Biochemist: What surface does this nanobody cover on HisH, a subunit of bacterial imidazole glycerol phosphate synthase?

The target sequence is: MNSVSPPIGILRYNAGNIGSVQRALARLDIPVQVIETPDQLQDVSGLIFPGAGAANAAMRDLRERGLIESIRSFQKPFLGLCLGMQLLFDFSEEGTTECLGILKGKVKSLPENVIRPHMGWNRLSTGGYAYFVHSYICEPDDPGVITQTVQYGSPICAGVRQKNFFGVQWHPEKSAEAGDQFLLSFAQLCK

The starting nanobody is: QVQLVESGGGLVQPGGSLRLSCVASGFDVSSYVMNWFRQAPGKEREFVAGVAWFGDITYYADSVKGRFTVSRDDAKNTVYLQMNSLKPEDTGVYYCKRPKSSNTPPLWGQGTQVTVSS

In silico complex, binder last:
């Protein structure tokens, strides 16, 4: 039984490697619980989806676990990381994948005039540096959902928010102080 | 050298208002989550309010929601707590805190006394 408030759930699926996210939250003294099924969502104060792997494989696994509708209807704070941000949208060119459709827009490959993947440290529009490793970018239909951008050939979407759904293209668990402050800010919302 | 210095406490009647300030030195408040805690006599410190690193997001304990407002002035490197409709239960020492991060210990201010009494 958790002591003060319910833990933040970390969503795991077959290809997921959640160890780095778990360790980052542990270093910040943020209680977490690994989530694999819809039933476990009742016991958490918020949810982090550290997406990894290909979009089509991730969506297939979420569907097989019965998590699609549970995520769509989730009312507490939700944070998608990297692929987890991308899956919030309608469609991804990666594997020609229909995604969660929570945010309007699509996910497209980075333009050919830049190196793919975008890999390394880069400066966020909100200040600070964050670690990126990705080959696809989110293109929201509504620019009002964009919370952060990053310059990589052109301005690309690095963060989004609509209602209780947040997403970042970068990896807070690998982004040192900026990552720590972002995770602390998200945890504060889950209280 | 980093530090947090609270001010603005005092004696006030029930229903009154106070504005607390927390001035930071040695780091920029705009880059950190910043929290207010309080400690009543004989009690443990309890969370009161916080402001997120970005997104203009604030959070409040249920006991102060609707009465207190936390804010930040980056130009003055200061975090504020506006306390309205004060009750005797709000009495205590109020502390500003920068929470710990992976390689940084938590930072507390010295505290400022708030007393709500007739």
């Amino acid at each position: 039984m958790n002591s003060v408030s319910p833990p933040i759930g970390i969503l795991r699926y077959n290809a997921g490697n959640i160890g780095s996210v778990q360790r980052a939250l542990a270093r910040l003294d943020i209680p977490v619980q690994v989530i694999e099924t819809p039933d476990q969502l009742q016991d958490v104060s918020g949810l982090i989806f550290p997406g990894a792997g290909a979009a089509n494989a991730a969506m297939r696994d979420l569907r097989e676990r019965g998590l699609i509708e549970s995520i769509r209807s989730f009312q507490k704070p939700f944070l998608g990381l990297c692929l987890g941000m991308q899956l919030l949208f309608d469609f991804s060119e990666e594997g020609t994948t229909e995604c969660l459709g929570i945010l309007k827009g699509k996910v497209k490959s980075l333009p050919e005039n830049v190196i793919r993947p975008h890999m390394g440290w880069n400066r966020l529009s909100t200040g600070g540096y964050a670690y990126f490793v990705h080959s696809y970018i989110c293109e929201p239909d509504d620019p009002g959902v964009i919370t952060q951008t990053v310059q990589y050939g052109s301005p690309i979407c690095a963060g989004v928010r609509q209602k209780n759904f947040f997403g970042v293209q970068w990896h807070p668990e690998k982004s040192a102080e900026a990552g720590d402050q972002f995770l602390l800010s998200f945890a504060q919302l889950c209280k | 050298q980093v530090q947090l210095v609270e001010s603005g406490g005092g004696l006030v009647q029930p229903g009154g208002s106070l504005r607390l300030s927390c001035v930071a030195s040695g780091f920029d408040v705009s880059s950190y989550v910043m929290n207010w805690f309080r400690q009543a006599p004989g009690k443990e410190r309890e969370f009161v309010a916080g402001v997120a690193w970005f997104g203009d997001i604030t959070y409040y304990a249920d006991s102060v929601k609707g009465r207190f407002t936390v804010s930040r002035d980056d130009a003055k490197n200061t975090v504020y707590l506006q306390m309205n409709s004060l009750k005797p239960e709000d009495t205590g020492v109020y502390y500003c805190k920068r929470p710990k991060s992976s390689n940084t210990p938590p930072l507390w201010g010295q505290g400022t006394q708030v007393t709500v009494s007739s």

Structural biologist: Mostly a helix near the target's C-terminus, including E177, D180, Q181, F182, L184, S185 and Q188, along with the neighbouring R27 and D29. The binder's CDR1 and CDR2 loops lie along the helix, while CDR3 meets the charged patch at its start. Numbering is sequential along each chain, with no antibody scheme. All the structures and binding changes here are a model's predictions, not measurements.

Biochemist: Call the best design at any point the parent. What does the binder replacement F54Y do?

Structural biologist: Predicted binding is about unchanged, so the parent stays. F54, in CDR2, rests against the target's F182. Tyrosine keeps that contact, reaches the target's Q148 and hydrogen-bonds to its T147. CDR3 gains contacts too, but the additions bring no clear benefit.

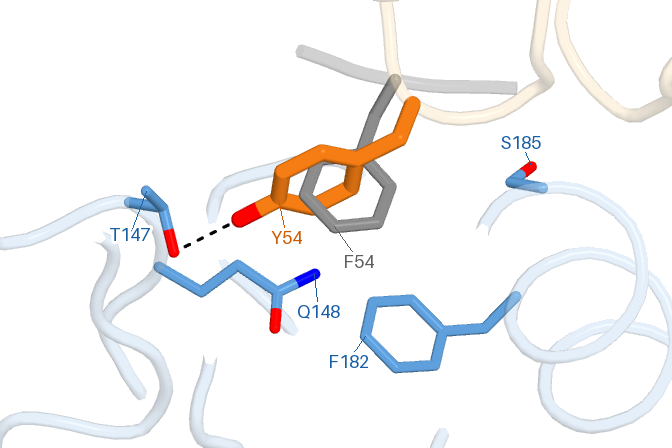
F54Y near target T147, Q148 and F182, with the old side chain gray, the new one orange and target residues blue. Each close-up shows one of several predicted models, with close polar atoms joined by dashes; only those that persist from model to model count as bonds in the text.

Biochemist: What about G55E/N103R?

Structural biologist: That variant is disfavored by the calculation. Neither G55 in CDR2 nor N103 in CDR3 has a lasting target contact in the parent. The glutamate only grazes the target's T147, and the arginine lies against its A176. Two charges arrive without forming salt bridges, which may be costly, but their effects can't be separated.

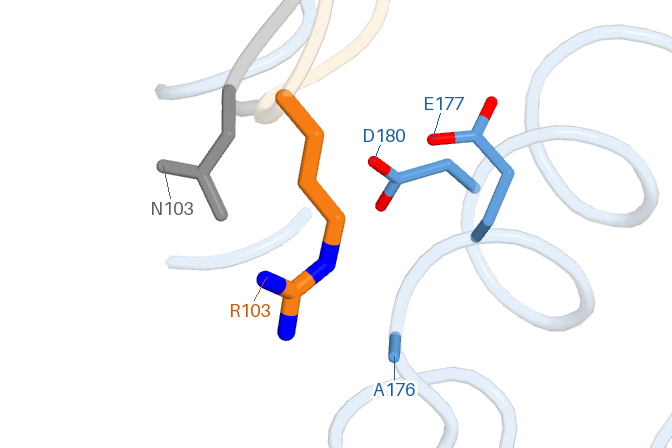
N103R beside target A176, E177 and D180.

Biochemist: And N103Y alone?

Structural biologist: It is predicted to strengthen binding, and this variant becomes the parent. Where asparagine made no steady contact, tyrosine lies against the target's A176, E177 and D180. Its broad ring probably covers surface at the start of the helix that the shorter side chain leaves open.

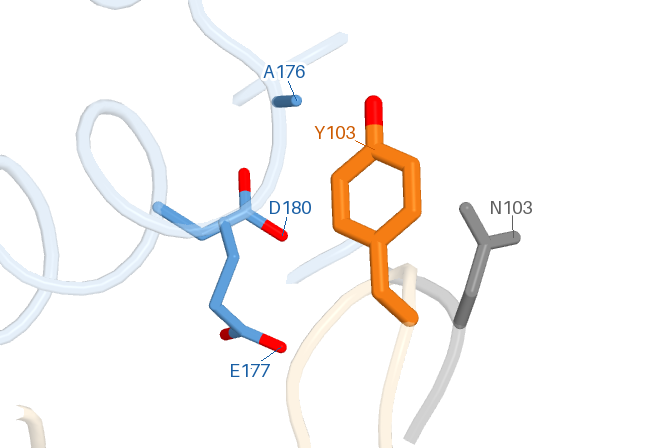
N103Y beside target A176, E177 and D180.

Biochemist: How does F54N/Y103V compare with that?

Structural biologist: It is far less likely to bind, by the model. Asparagine gives up the contacts of F54 with the target's F182 and S185, while valine merely brushes its E177 and D180. The binder's S102 also loses its hydrogen bond to target R27. Removing both rings plausibly loosens both loops.

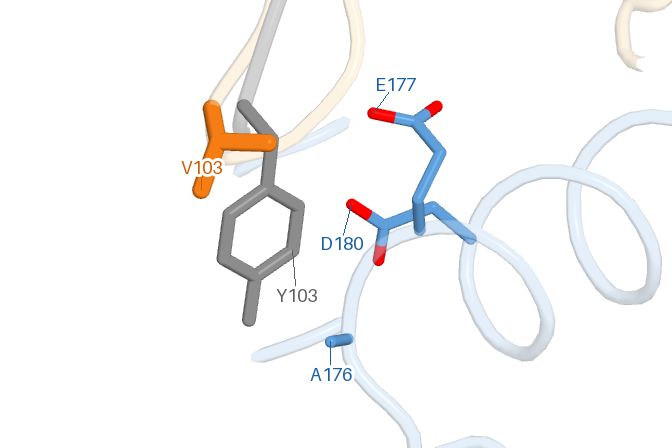
Y103V with target A176, E177 and D180.

Biochemist: What happens with F54K/S101V?

Structural biologist: The calculation strongly disfavors it and finds no reliable placement for the binder. In the parent, F54 touches the target's F182 and S185, and S101 in CDR3 hydrogen-bonds to its E177. Lysine would bring charge to a hydrophobic contact, and valine has no hydroxyl for that bond. Either could be responsible.

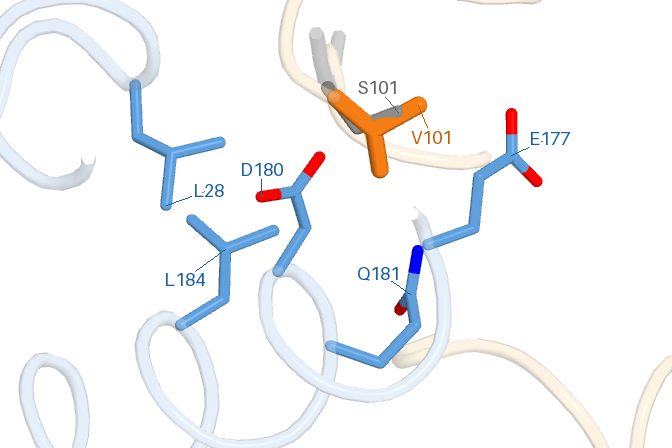
S101V among target E177, D180 and Q181.

Biochemist: And F54L/K100R?

Structural biologist: This pair is more likely to bind, by the model, and both replacements are carried forward. Leucine keeps a hydrophobic contact with the target's F182 and touches its T126 in place of S185. In CDR3, arginine does what lysine did, forming a salt bridge with target D29 and a hydrogen bond to the backbone of target R27. Both preserve the local chemistry, and I can't assign the gain to either.

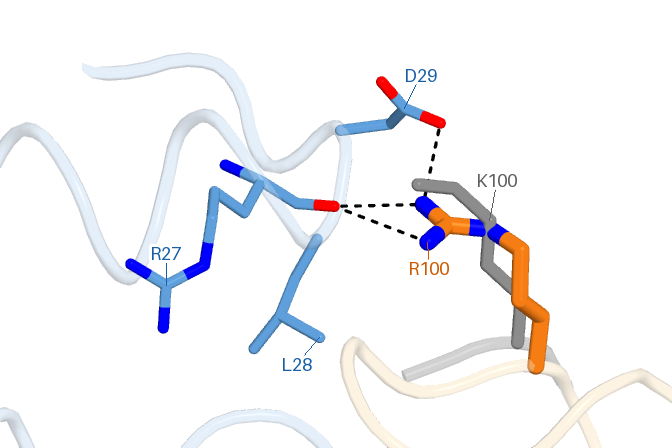
K100R near target R27, L28 and D29.

Biochemist: What does Y32F do in CDR1?

Structural biologist: The calculation shows no real preference, so Y32 stays. Either ring sits against the target's E177 and Q181, which suggests the hydroxyl adds little.

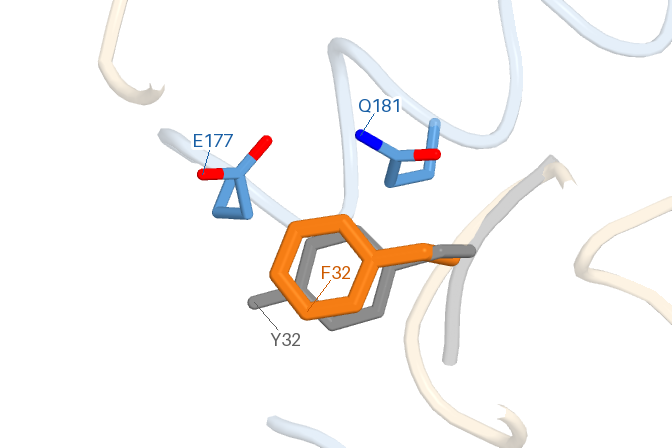
Y32F beside target E177 and Q181.

Biochemist: How about G55A?

Structural biologist: It is about as likely to bind as the parent, by the model, and isn't kept. Neither residue holds a contact with the target. The binder's L54 comes away from target T126, apparently at little cost.

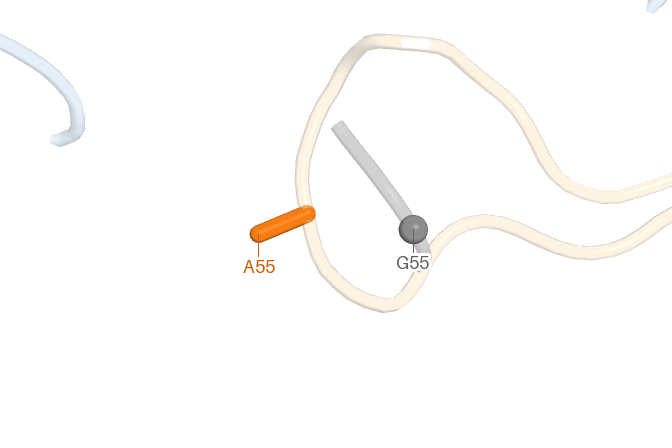
G55A, with no target residue near enough to draw.

Biochemist: And W53V, in the same loop?

Structural biologist: Predicted binding holds about level, and the parent keeps tryptophan. W53 lies against the target's W170, Q181 and F182. Valine retains only Q181 of these, plus the backbone hydrogen bond to target S185, and binder L54 again leaves target T126. The contacts don't explain why losing so much packing matters so little.

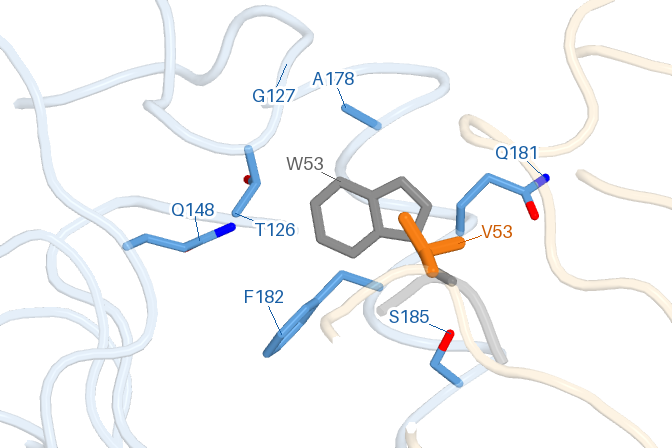
W53V near target Q181, F182 and S185.

Biochemist: What about W53N/R100D?

Structural biologist: That is predicted to weaken binding greatly, and the complex is too uncertain to read new contacts from. Aspartate would face the target's D29 with a like charge where arginine formed a salt bridge. That makes it a reasonable suspect, but polar asparagine may also suit the aromatic neighbours of W53 poorly.

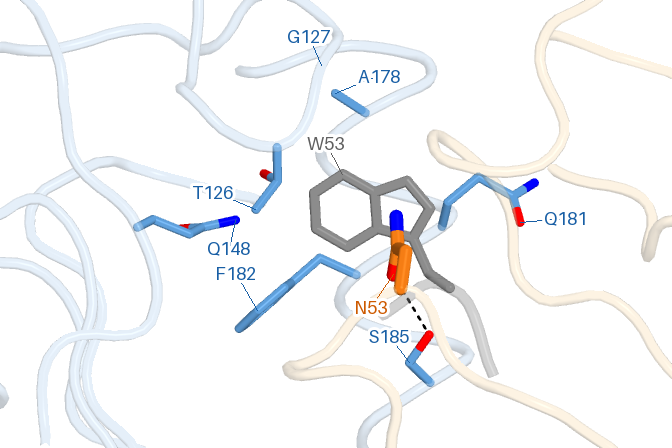
W53N near target Q181, F182 and S185.

Biochemist: How does Y103D/T104N fare in CDR3?

Structural biologist: It is heavily disfavored by the calculation. The tyrosine's packing disappears, and aspartate puts a negative charge close to the target's E177. N104 hydrogen-bonds to that glutamate, which threonine only skimmed. I infer that lost packing and repulsion outweigh the new bond.

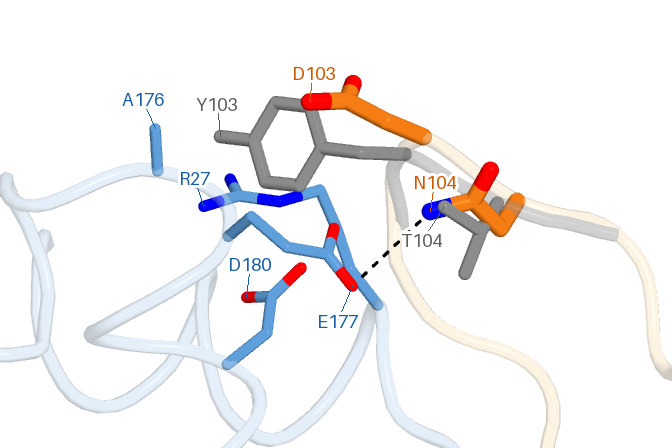
Y103D/T104N with target R27, A176, E177 and D180.

Biochemist: And Y103V/T104A at the same positions?

Structural biologist: Binding is predicted to weaken sharply, with no dependable bound arrangement. Neither replacement adds charge, so losing the ring's contacts with target A176, E177 and D180 may be enough. Every variant that removes Y103 also changes something else, though, so that remains an inference.

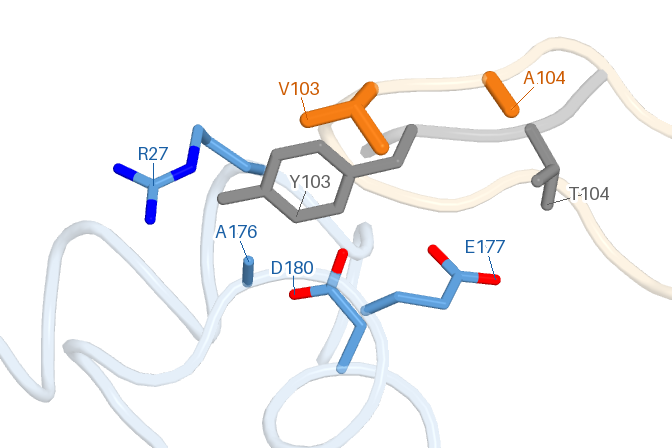
Y103V/T104A with target R27, A176, E177 and D180.

Biochemist: What does S102R do?

Structural biologist: By the model, it makes binding much less likely. This CDR3 serine hydrogen-bonds to the target's D180 through both backbone and side chain. Arginine keeps the backbone bond and forms a salt bridge with D180, but also presses against the target's positively charged R27. Repulsion or crowding probably costs more than the salt bridge returns.

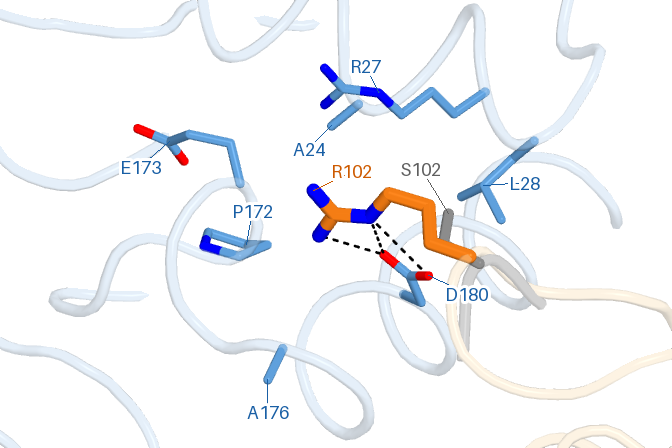
S102R among target R27, L28, A176 and D180.

Biochemist: How about Y59K/S101K?

Structural biologist: The calculation strongly disfavors the pair and doesn't settle on a trustworthy complex. In the parent, Y59 in CDR2 rests on the target's Q188 and K191, and S101 bonds to its E177. Lysine at 59 could repel K191, while lysine at 101 may be too long despite its acidic neighbours. Neither idea is tested separately.

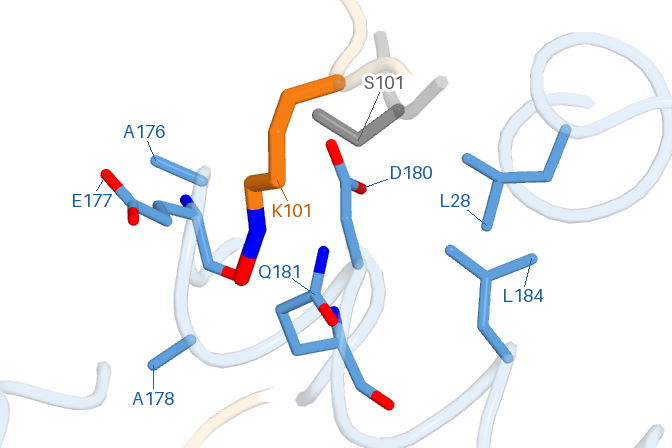
S101K among target E177, D180 and Q181.

Biochemist: And A52T, in CDR2?

Structural biologist: It is predicted to weaken binding. Both residues touch the target's S185. Elsewhere, binder S102 gains contact with target R27, and binder L54 loses target T126. The branched side chain may nudge the loop, but the contacts give no clear cause.

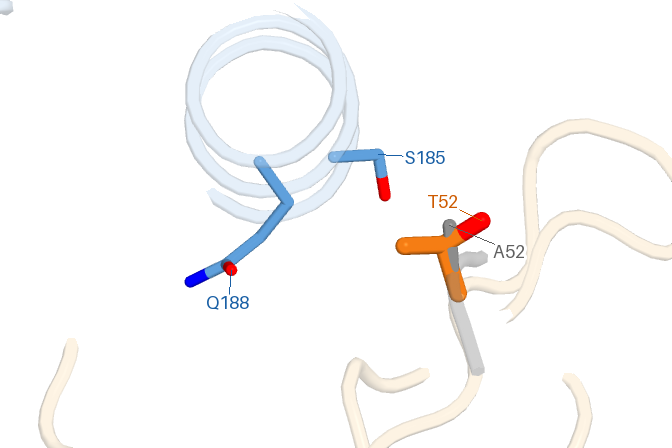
A52T beside target S185 and Q188.

Biochemist: What happens with V33L, in CDR1?

Structural biologist: The calculation favors it, and it joins the parent. Leucine keeps the backbone hydrogen bond to the target's Q181 and the packing against its L184, and reaches Q188 in place of S185. The binder's N35 also gains a hydrogen bond to target Q188. The longer side chain seems to seat this loop better along the helix.

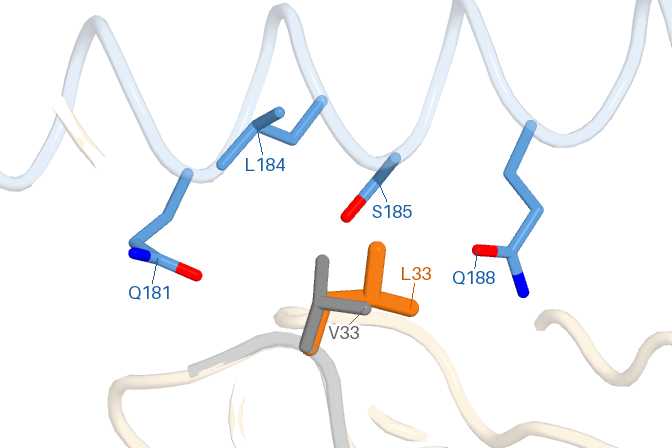
V33L near target Q181, L184, S185 and Q188.

Biochemist: What does W53V do in this parent?

Structural biologist: Again there is little predicted change, and tryptophan stays. Valine keeps the target's Q181, loses its W170 and F182, and gains a backbone hydrogen bond to its S185, while binder L54 picks up target F166. The same outcome in two backgrounds suggests the large ring is dispensable.

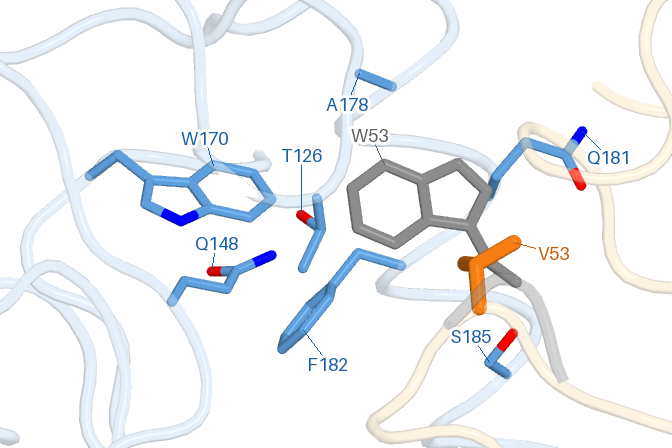
W53V near target W170, Q181, F182 and S185.

Biochemist: And S101M?

Structural biologist: That variant is far less likely to bind, by the model. Methionine touches the target's E177, D180 and Q181 but loses serine's hydrogen bond to E177. Other binder residues shift: Y32 trades packing on E177 for a hydrogen bond, S102 and Y103 meet target R27, and Y103 leaves target A176 and E177. The extra bulk appears to displace CDR3.

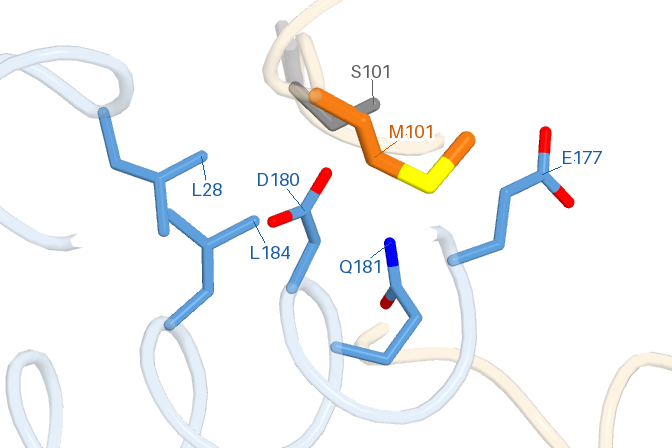
S101M among target E177, D180 and Q181.

Biochemist: Which design comes out best overall?

Structural biologist: The one carrying V33L/F54L/K100R/N103Y. By the model, it is far more likely to bind than the starting nanobody, and its interface is predicted with confidence.

Its sequence is: QVQLVESGGGLVQPGGSLRLSCVASGFDVSSYLMNWFRQAPGKEREFVAGVAWLGDITYYADSVKGRFTVSRDDAKNTVYLQMNSLKPEDTGVYYCKRPRSSYTPPLWGQGTQVTVSS

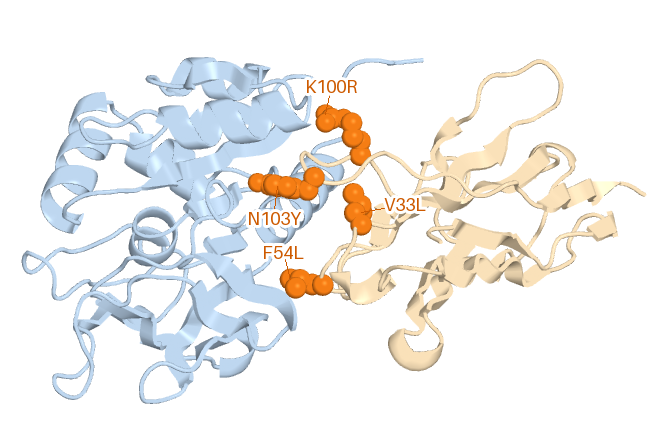
The whole final complex, with the target pale blue, the binder pale orange and the side chains of V33L/F54L/K100R/N103Y as orange spheres.

Biochemist: So what does this target want from a binder?

Structural biologist: At the charged patch, the predictions favor a closely fitted CDR3. That means a positive side chain at 100 for target D29, small hydrogen-bonding serines at 101 and 102 for target E177 and D180, and tyrosine at 103 across the start of the helix.

Along the helix, they favor an aromatic ring at binder position 32, leucine at 33 against target L184 and Q188, alanine over threonine at 52, and a hydrophobic or aromatic residue at 54, although L54 isn't among the final design's steady contacts. Position 53 accepts tryptophan or valine. The binder's N35, I57 and Y59 complete the interface around target F166, Q188 and L189, but none is varied alone.

The predictions argue against bulk at 101 or 102 and, less directly because those replacements come in pairs, against acids at 100 or 103 and asparagine or lysine at 54. Check every charged neighbour before adding a charge, since even a new salt bridge can accompany much weaker predicted binding.